Minibinder design against the regulatory protein ArsR

The target was the regulatory protein ArsR from Candidatus Moranbacteria, possibly a single domain of it.

Target sequence: MIDLCNFLKIISDKNRLKIICLLGNESLCVCKIFKSLNLSQKLTSHHLGQLKKAGILERKKRGSFAYYNLNKKILKEKSKLLNQLTR

Starting binder sequence: PSEEREREYEELLRILVEAVEEVRDPGEKREALEALLRFLRTMADVTKSPRLRRVAEAYIRRAREELREMAQ

Predicted complex (target, then binder):
């Protein structure tokens, strides 16, 4: 049960928002993400972990590599979020 | 990014702004507006879309005005 203020704080970090914008509808491995953003692998993995824990990203293993994509439930739940706040 | 993608992000911005504006408790609303401003400024800084940047900047002005009114 994540509230609106905490959600906003999670996505307002510059690097986390760059990751979200970079992914769009695509699935990218960790190496592609940190190279594209010119960040260390450790920092990138930390941000990806936080975004996954918040339910914003999904992680899938494909062979030896971990891939990340935006969580489809976030897109489906925009109407639900708005409805909850209007109650 | 495609036009479809820009529209999805614009809709997300709109939903978040509306959700913050509907917060009833003044203390929670102030905190949410400050978090919203940080998000909007970061989006305007990182986006490569001129249209999305302009939308974010308009919402920044709107959120700043609301914060000023609450401080009175």

Every structure and binding outcome described here was predicted by computation, not measured.

Mutant 1. According to the structural model, F39S decreased binding to the target. In helix 2 of the starting binder, Phe39 had rested against the target's Leu8, Ile11 and Leu17. With serine there, the binder could not be placed reliably. A small polar side chain probably left this hydrophobic patch uncovered. The starting design remained the parent sequence, the best so far and the basis for the next mutant.

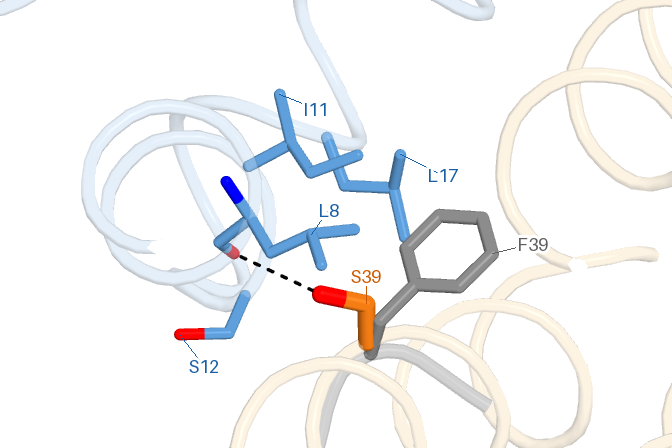
F39S beside target Leu8, Ile11, Ser12 and Leu17, with the old side chain in gray, the new one in orange and the target's residues in blue. Here and below, any dashes link polar atoms that lie close in one sampled model; the text counts only contacts that most of the models share.

Mutant 2. Under the M43F replacement, the predicted interaction with the target was essentially unaffected. Met43, in binder helix 2, had touched target Leu17 and Cys21, whereas phenylalanine reached only Leu17. In helix 1, binder Ala19 gained target Leu82, while binder Arg5 and Ile15 lost target Gly24 and Lys78, respectively. Another large hydrophobic residue was apparently an adequate substitute. The parent sequence was kept.

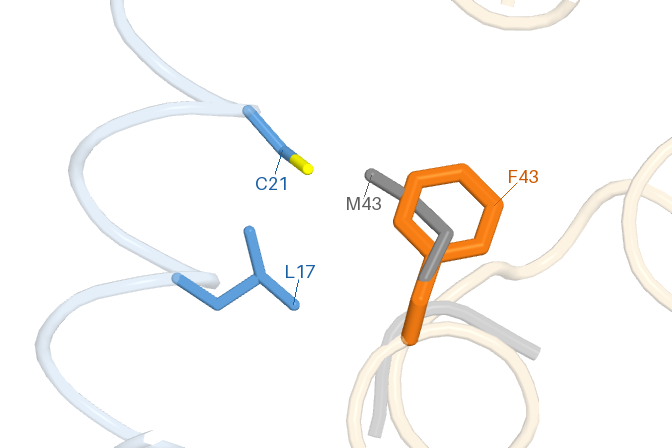
M43F with target Leu17 and Cys21.

Mutant 3. The affinity prediction for E22R was a large improvement over the parent sequence. Glu22, late in binder helix 1, had only grazed target Leu82, Leu85 and Thr86. Arginine settled against Leu82 and Thr86, and binder Glu11 picked up a contact with target Lys78. The longer side chain may have covered this surface better, and removing a negative charge may also have helped. E22R was carried forward.

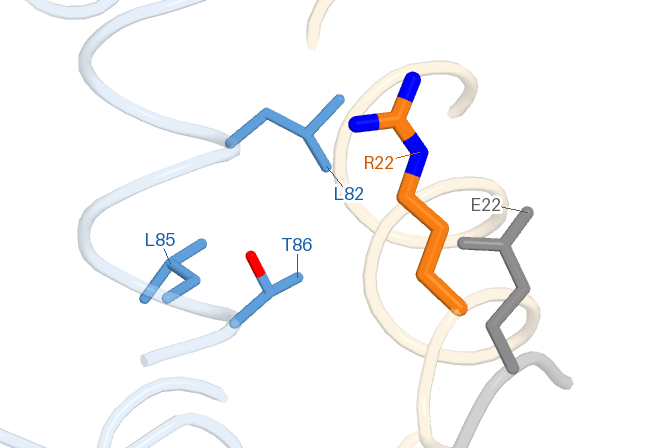
E22R with target Leu82, Leu85 and Thr86.

Mutant 4. With E4R in place, the binder roughly matched the parent sequence in predicted binding. Glu4, near the start of binder helix 1, had made no lasting contact, and arginine merely brushed target Asn25. The position seemed too peripheral for a charge reversal to matter. The replacement was not kept.

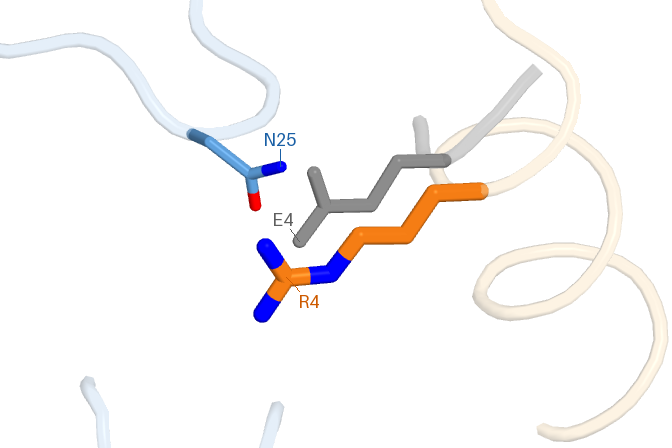
E4R with target Asn25.

Mutant 5. With Y9R, I15V, R22V and T42S together, the computed affinity for the target fell. In binder helix 1, Tyr9 had hydrogen-bonded to the backbone of target Ile20 and Gly24 and lain against Cys21 and Leu70. Arginine kept only Cys21, now with a hydrogen bond to its backbone. Binder Val15 still met target Lys78, and binder Val22 exchanged target Leu82 for Leu85 while retaining Thr86.

In helix 2, Ser42 preserved the hydrogen bond to the backbone of target Ser12 but gave up threonine's packing against Ser12, Lys14 and Leu17. Target Lys14 gained a contact with binder Asp45, and target Lys78 lost one with binder Glu11. Thinner packing was a plausible cause, though no single replacement could be blamed. All were discarded.

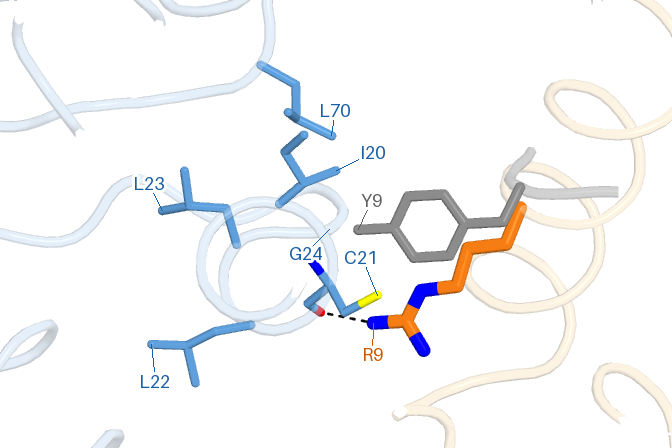
Y9R with target Ile20, Cys21, Gly24, Leu70 and neighboring residues.

Mutant 6. The modelled grip of the E31D mutant on the target neither tightened nor loosened appreciably. Glu31, in binder helix 2, had leaned on target Cys5, which the shorter aspartate hardly reached. That contact apparently contributed little, and the parent sequence stood.

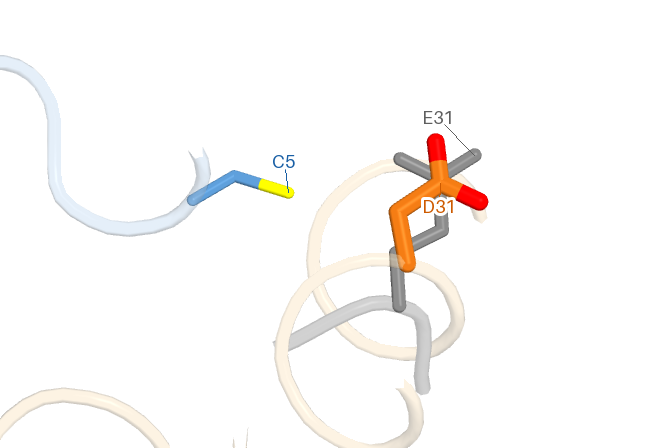
E31D with target Cys5.

Mutant 7. According to the model, D45S left binding about the same. Asp45, in binder helix 2, had formed a salt bridge with target Lys14, and serine made no persistent contact. The ion pair was evidently dispensable, perhaps because charges at the edge of an interface are already well solvated by water. Asp45 was retained.

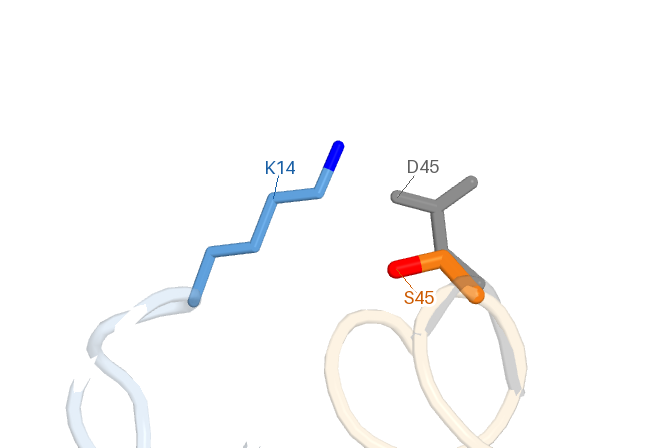
D45S with target Lys14.

Mutant 8. Under V46K, interaction with the target was predicted to be strongly disfavored. Val46, in binder helix 2, had nestled against target Lys14 and Lys18, and the lysine mutant yielded no trustworthy bound arrangement. Valine can pack against the hydrocarbon stems of lysines, whereas another lysine would probably crowd and repel them. The replacement was dropped.

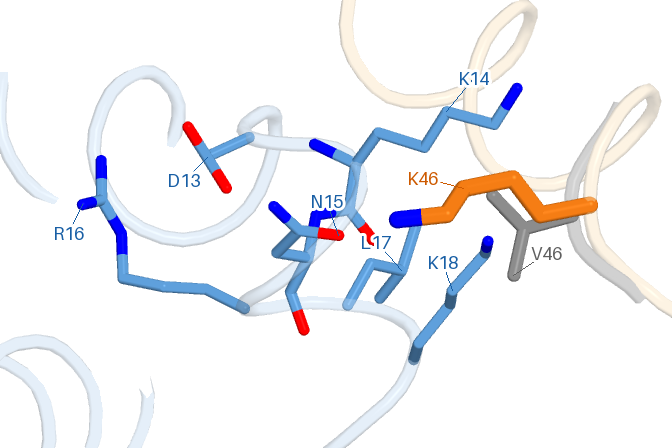
V46K, laid onto the parent's pose, with target residues Asp13 through Lys18, including Lys14.

Mutant 9. The affinity prediction for M43V was a steep decline from the parent sequence. The binder's Met43 had spanned target Leu17 and Cys21, and with valine the complex could not be modelled with confidence. Since phenylalanine had been tolerated, hydrophobicity alone seemed insufficient. The short, branched valine probably lacked the reach, and it also suits a helix less well. Met43 stayed.

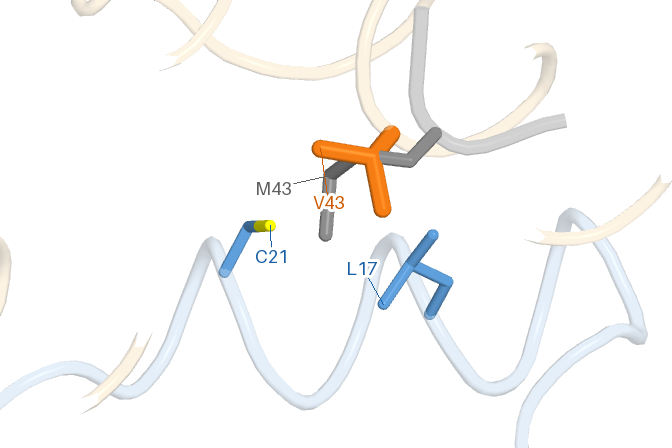
M43V with target Leu17 and Cys21.

Mutant 10. With V46R in place, the binder fell far short of the parent sequence in predicted binding. No dependable pose emerged to replace the one in which binder Val46 met target Lys14 and Lys18. As with V46K, a long, positively charged side chain appeared ill suited to a site flanked by lysines. Val46 was kept.

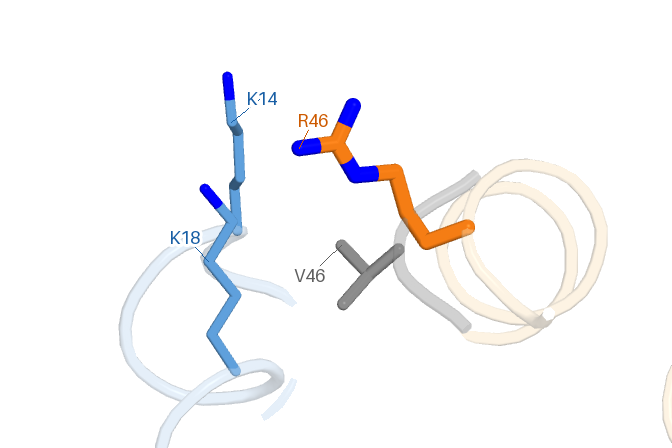
V46R with target Lys14 and Lys18.

Mutant 11. With Y9G, R22A, A35E and M43Y, the computed affinity stayed about where it was. In binder helix 1, Gly9 lost all of tyrosine's hydrogen bonds and packing, and Ala22 let go of target Leu82 and only skimmed Thr86. In helix 2, Glu35 kept alanine's contact with target Leu8 and added Cys5 and Lys9, while Tyr43, like phenylalanine earlier, held target Leu17 but not Cys21. Gains may have offset losses, but the effects could not be separated. Neither Tyr9 nor Arg22 was indispensable in this combination. The parent sequence was unchanged.

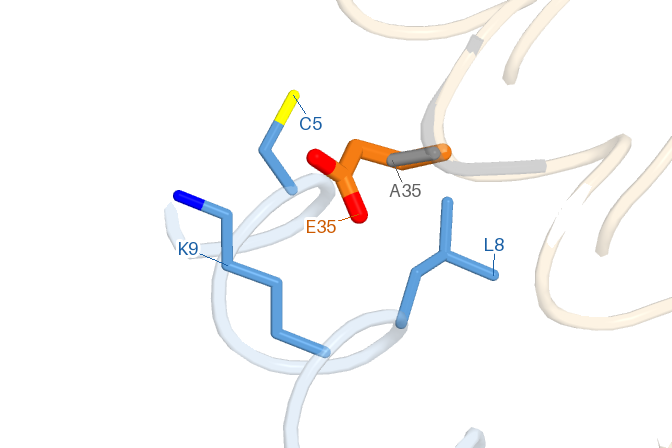
A35E with target Cys5, Leu8 and Lys9.

Mutant 12. The modelled grip of the E11R mutant loosened greatly. Glu11, in binder helix 1, had lain against target Lys78, and arginine found no stable partner. Although the old contact was not a salt bridge, putting a positive charge near that lysine probably introduced repulsion. The replacement was rejected.

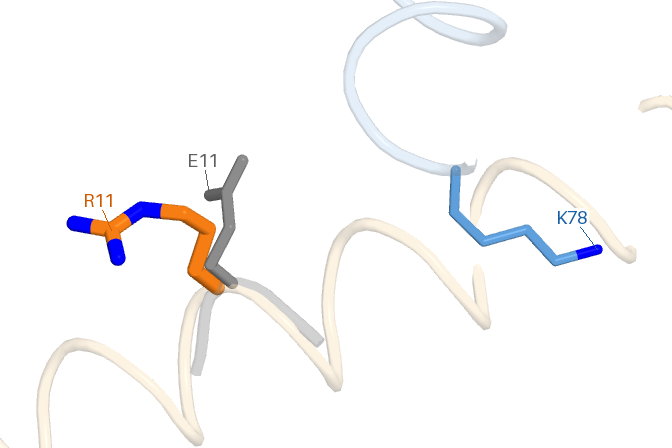
E11R with target Lys78.

Mutant 13. According to the structural model, E28Y increased binding. Glu28, early in binder helix 2, had had no consistent contact with the target. Tyrosine packed against target Cys5 and hydrogen-bonded to the backbone of Leu4 and Cys5. Backbone NH groups at the start of a helix lack partners within it, so a hydroxyl on a long, rigid ring was plausibly a good fit for this end of the target's first helix. E28Y joined E22R in the parent sequence.

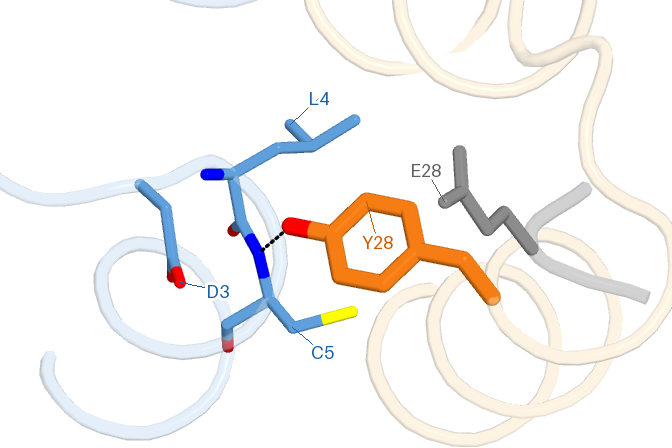
E28Y with target Asp3, Leu4 and Cys5.

Mutant 14. Under D45E, the predicted interaction was largely unaffected. Glutamate preserved the binder's salt bridge to target Lys14 and also packed against that residue. Taken with D45S, this suggested that neither removing nor extending the contact mattered much. The replacement was not adopted at this step.

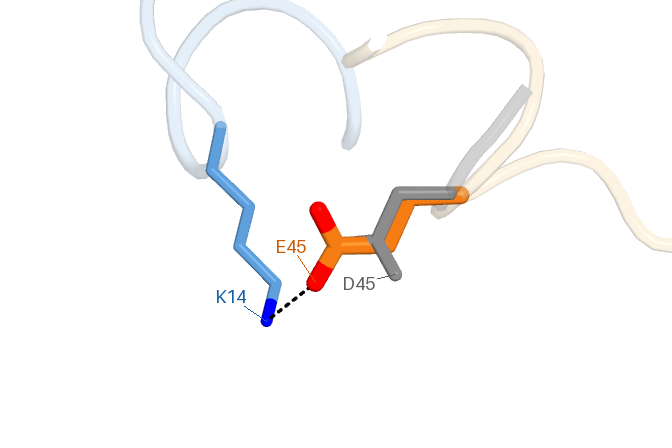
D45E with target Lys14.

Mutant 15. The affinity prediction for A19G, E31I, F39Y and V46M combined was a sharp decline, and no reliable pose was obtained. In the parent, Ala19 of binder helix 1 had touched target Leu4. In helix 2, Glu31 had contacted target Cys5 and paired with Lys9. Binder Phe39 had covered target Leu8, Ile11 and Leu17, with a backbone hydrogen bond to Ser12, and binder Val46 had met target Lys14, Leu17 and Lys18. A helix weakened by glycine, a lost salt bridge, a buried hydroxyl or crowding by methionine could each have contributed. None of the replacements was kept.

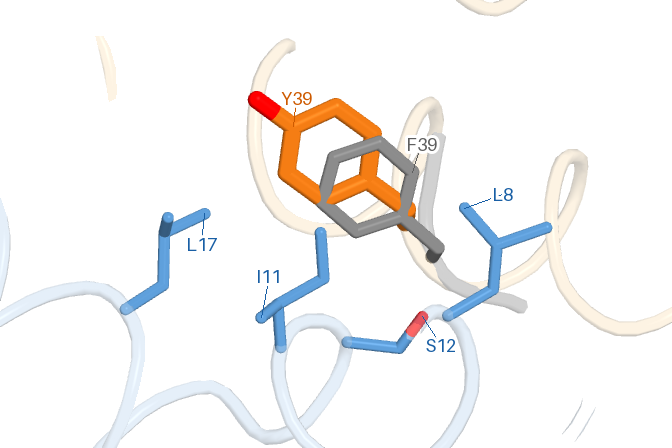
F39Y with target Leu8, Ile11, Ser12 and Leu17.

Mutant 16. With I15G, V20I, Y28I and L36M in place, the binder was predicted to underperform the parent sequence by a wide margin, and its position on the target was uncertain. In binder helix 1, Ile15 had contacted target Lys78 and Leu82, and Val20 target Leu4. In helix 2, Leu36 had rested on target Leu8, and Tyr28 had bonded to the backbone of target Leu4 and Cys5. Glycine removed a packing side chain and isoleucine could not supply tyrosine's hydrogen bonds. Both were likely costs, though neither was isolated. The parent sequence stood.

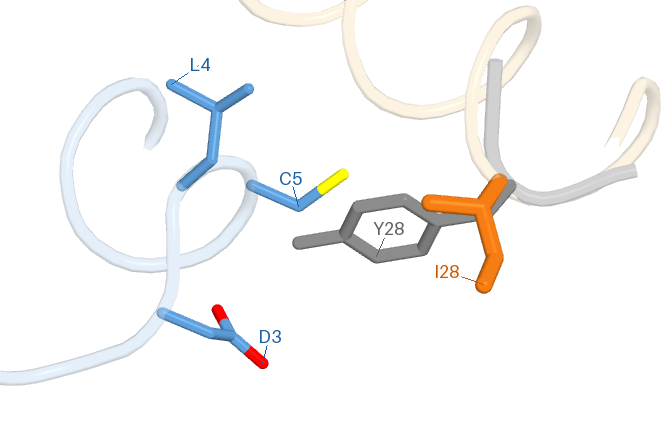
Y28I, laid onto the parent's pose, with target Asp3, Leu4 and Cys5.

Mutant 17. With R5E, L12F, D45E and I60V, the computed affinity rose. In binder helix 1, Glu5 kept arginine's contact with target Gly24 and added packing and a hydrogen bond to the backbone of Asn25. Binder Leu12 had scarcely reached target Leu81, whereas phenylalanine engaged target Phe7, Ile11, Ile74 and Leu75. Binder Glu45 lost the salt bridge and only grazed target Lys14, and position 60, in helix 3, stayed clear of the target.

Elsewhere, binder Tyr9 gained target Leu70, binder Phe39 gained target Ser12 but lost Leu8, and binder Glu18 and Thr42 lost packing against target Leu82 and Ser12, respectively. Filling a hydrophobic pocket with Phe12 and adding the Glu5 hydrogen bond were plausible sources of the gain, but neither was tested alone. All the replacements were carried forward.

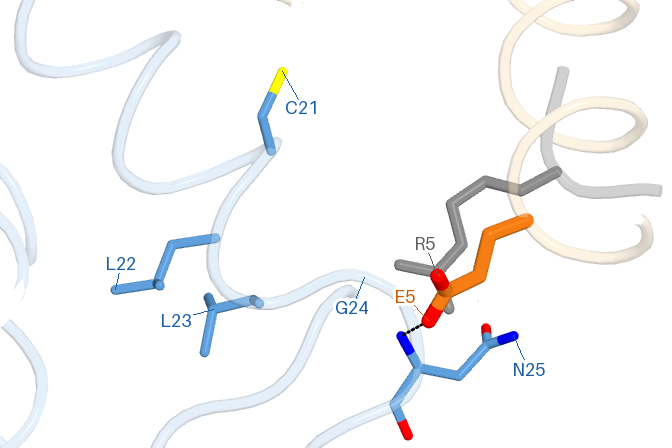
R5E with target Cys21, Leu22, Leu23, Gly24 and Asn25.

Mutant 17 was the best design overall, carrying R5E, L12F, E22R, E28Y, D45E and I60V. It was predicted to bind far better than the starting design, with a confidently modelled interface.

Final binder sequence: PSEEEEREYEEFLRILVEAVERVRDPGYKREALEALLRFLRTMAEVTKSPRLRRVAEAYVRRAREELREMAQ

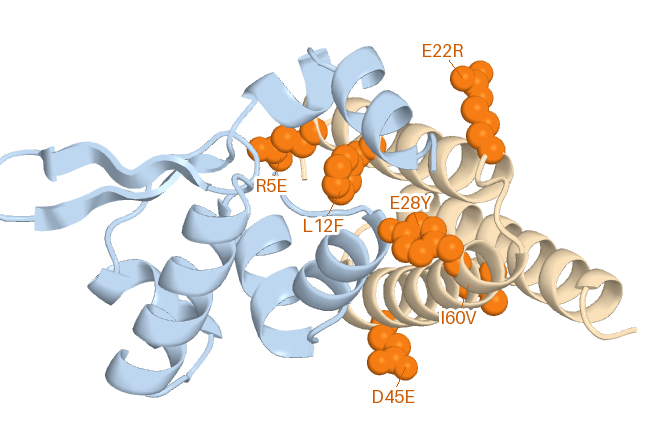
The whole final complex, with the target in pale blue, the binder in pale orange and the side chains that differ from the start as orange spheres.

Overall, the predictions favored a binder that covered the target's hydrophobic face with helices 1 and 2. Helix 2 called for a large nonpolar residue such as Phe39 by target Ile11 and Leu17, a long or aromatic one at position 43, and the compact, uncharged Val46 by target Lys14 and Lys18. In helix 1, the best design set Phe12 against target Phe7, Ile11, Ile74 and Leu75. Binder Leu16, Ala19, Val20 and Leu36 covered the patch formed by target Leu4, Phe7 and Leu8.

Around this core, the models favored Tyr28 at the start of the target's first helix and Glu11 beside target Lys78. They also preferred arginine to glutamate at binder position 22, although Arg22 was not among the final model's contacts. Binder Glu5, Tyr9 and Thr42 hydrogen-bonded to the target's backbone, but their individual worth was not established. Single replacements at binder positions 4, 31 and 45 made little predicted difference. The changes to avoid were a small polar residue at binder position 39, a short branched one at 43, and a positive charge at 11 or 46, where the target presented lysines of its own.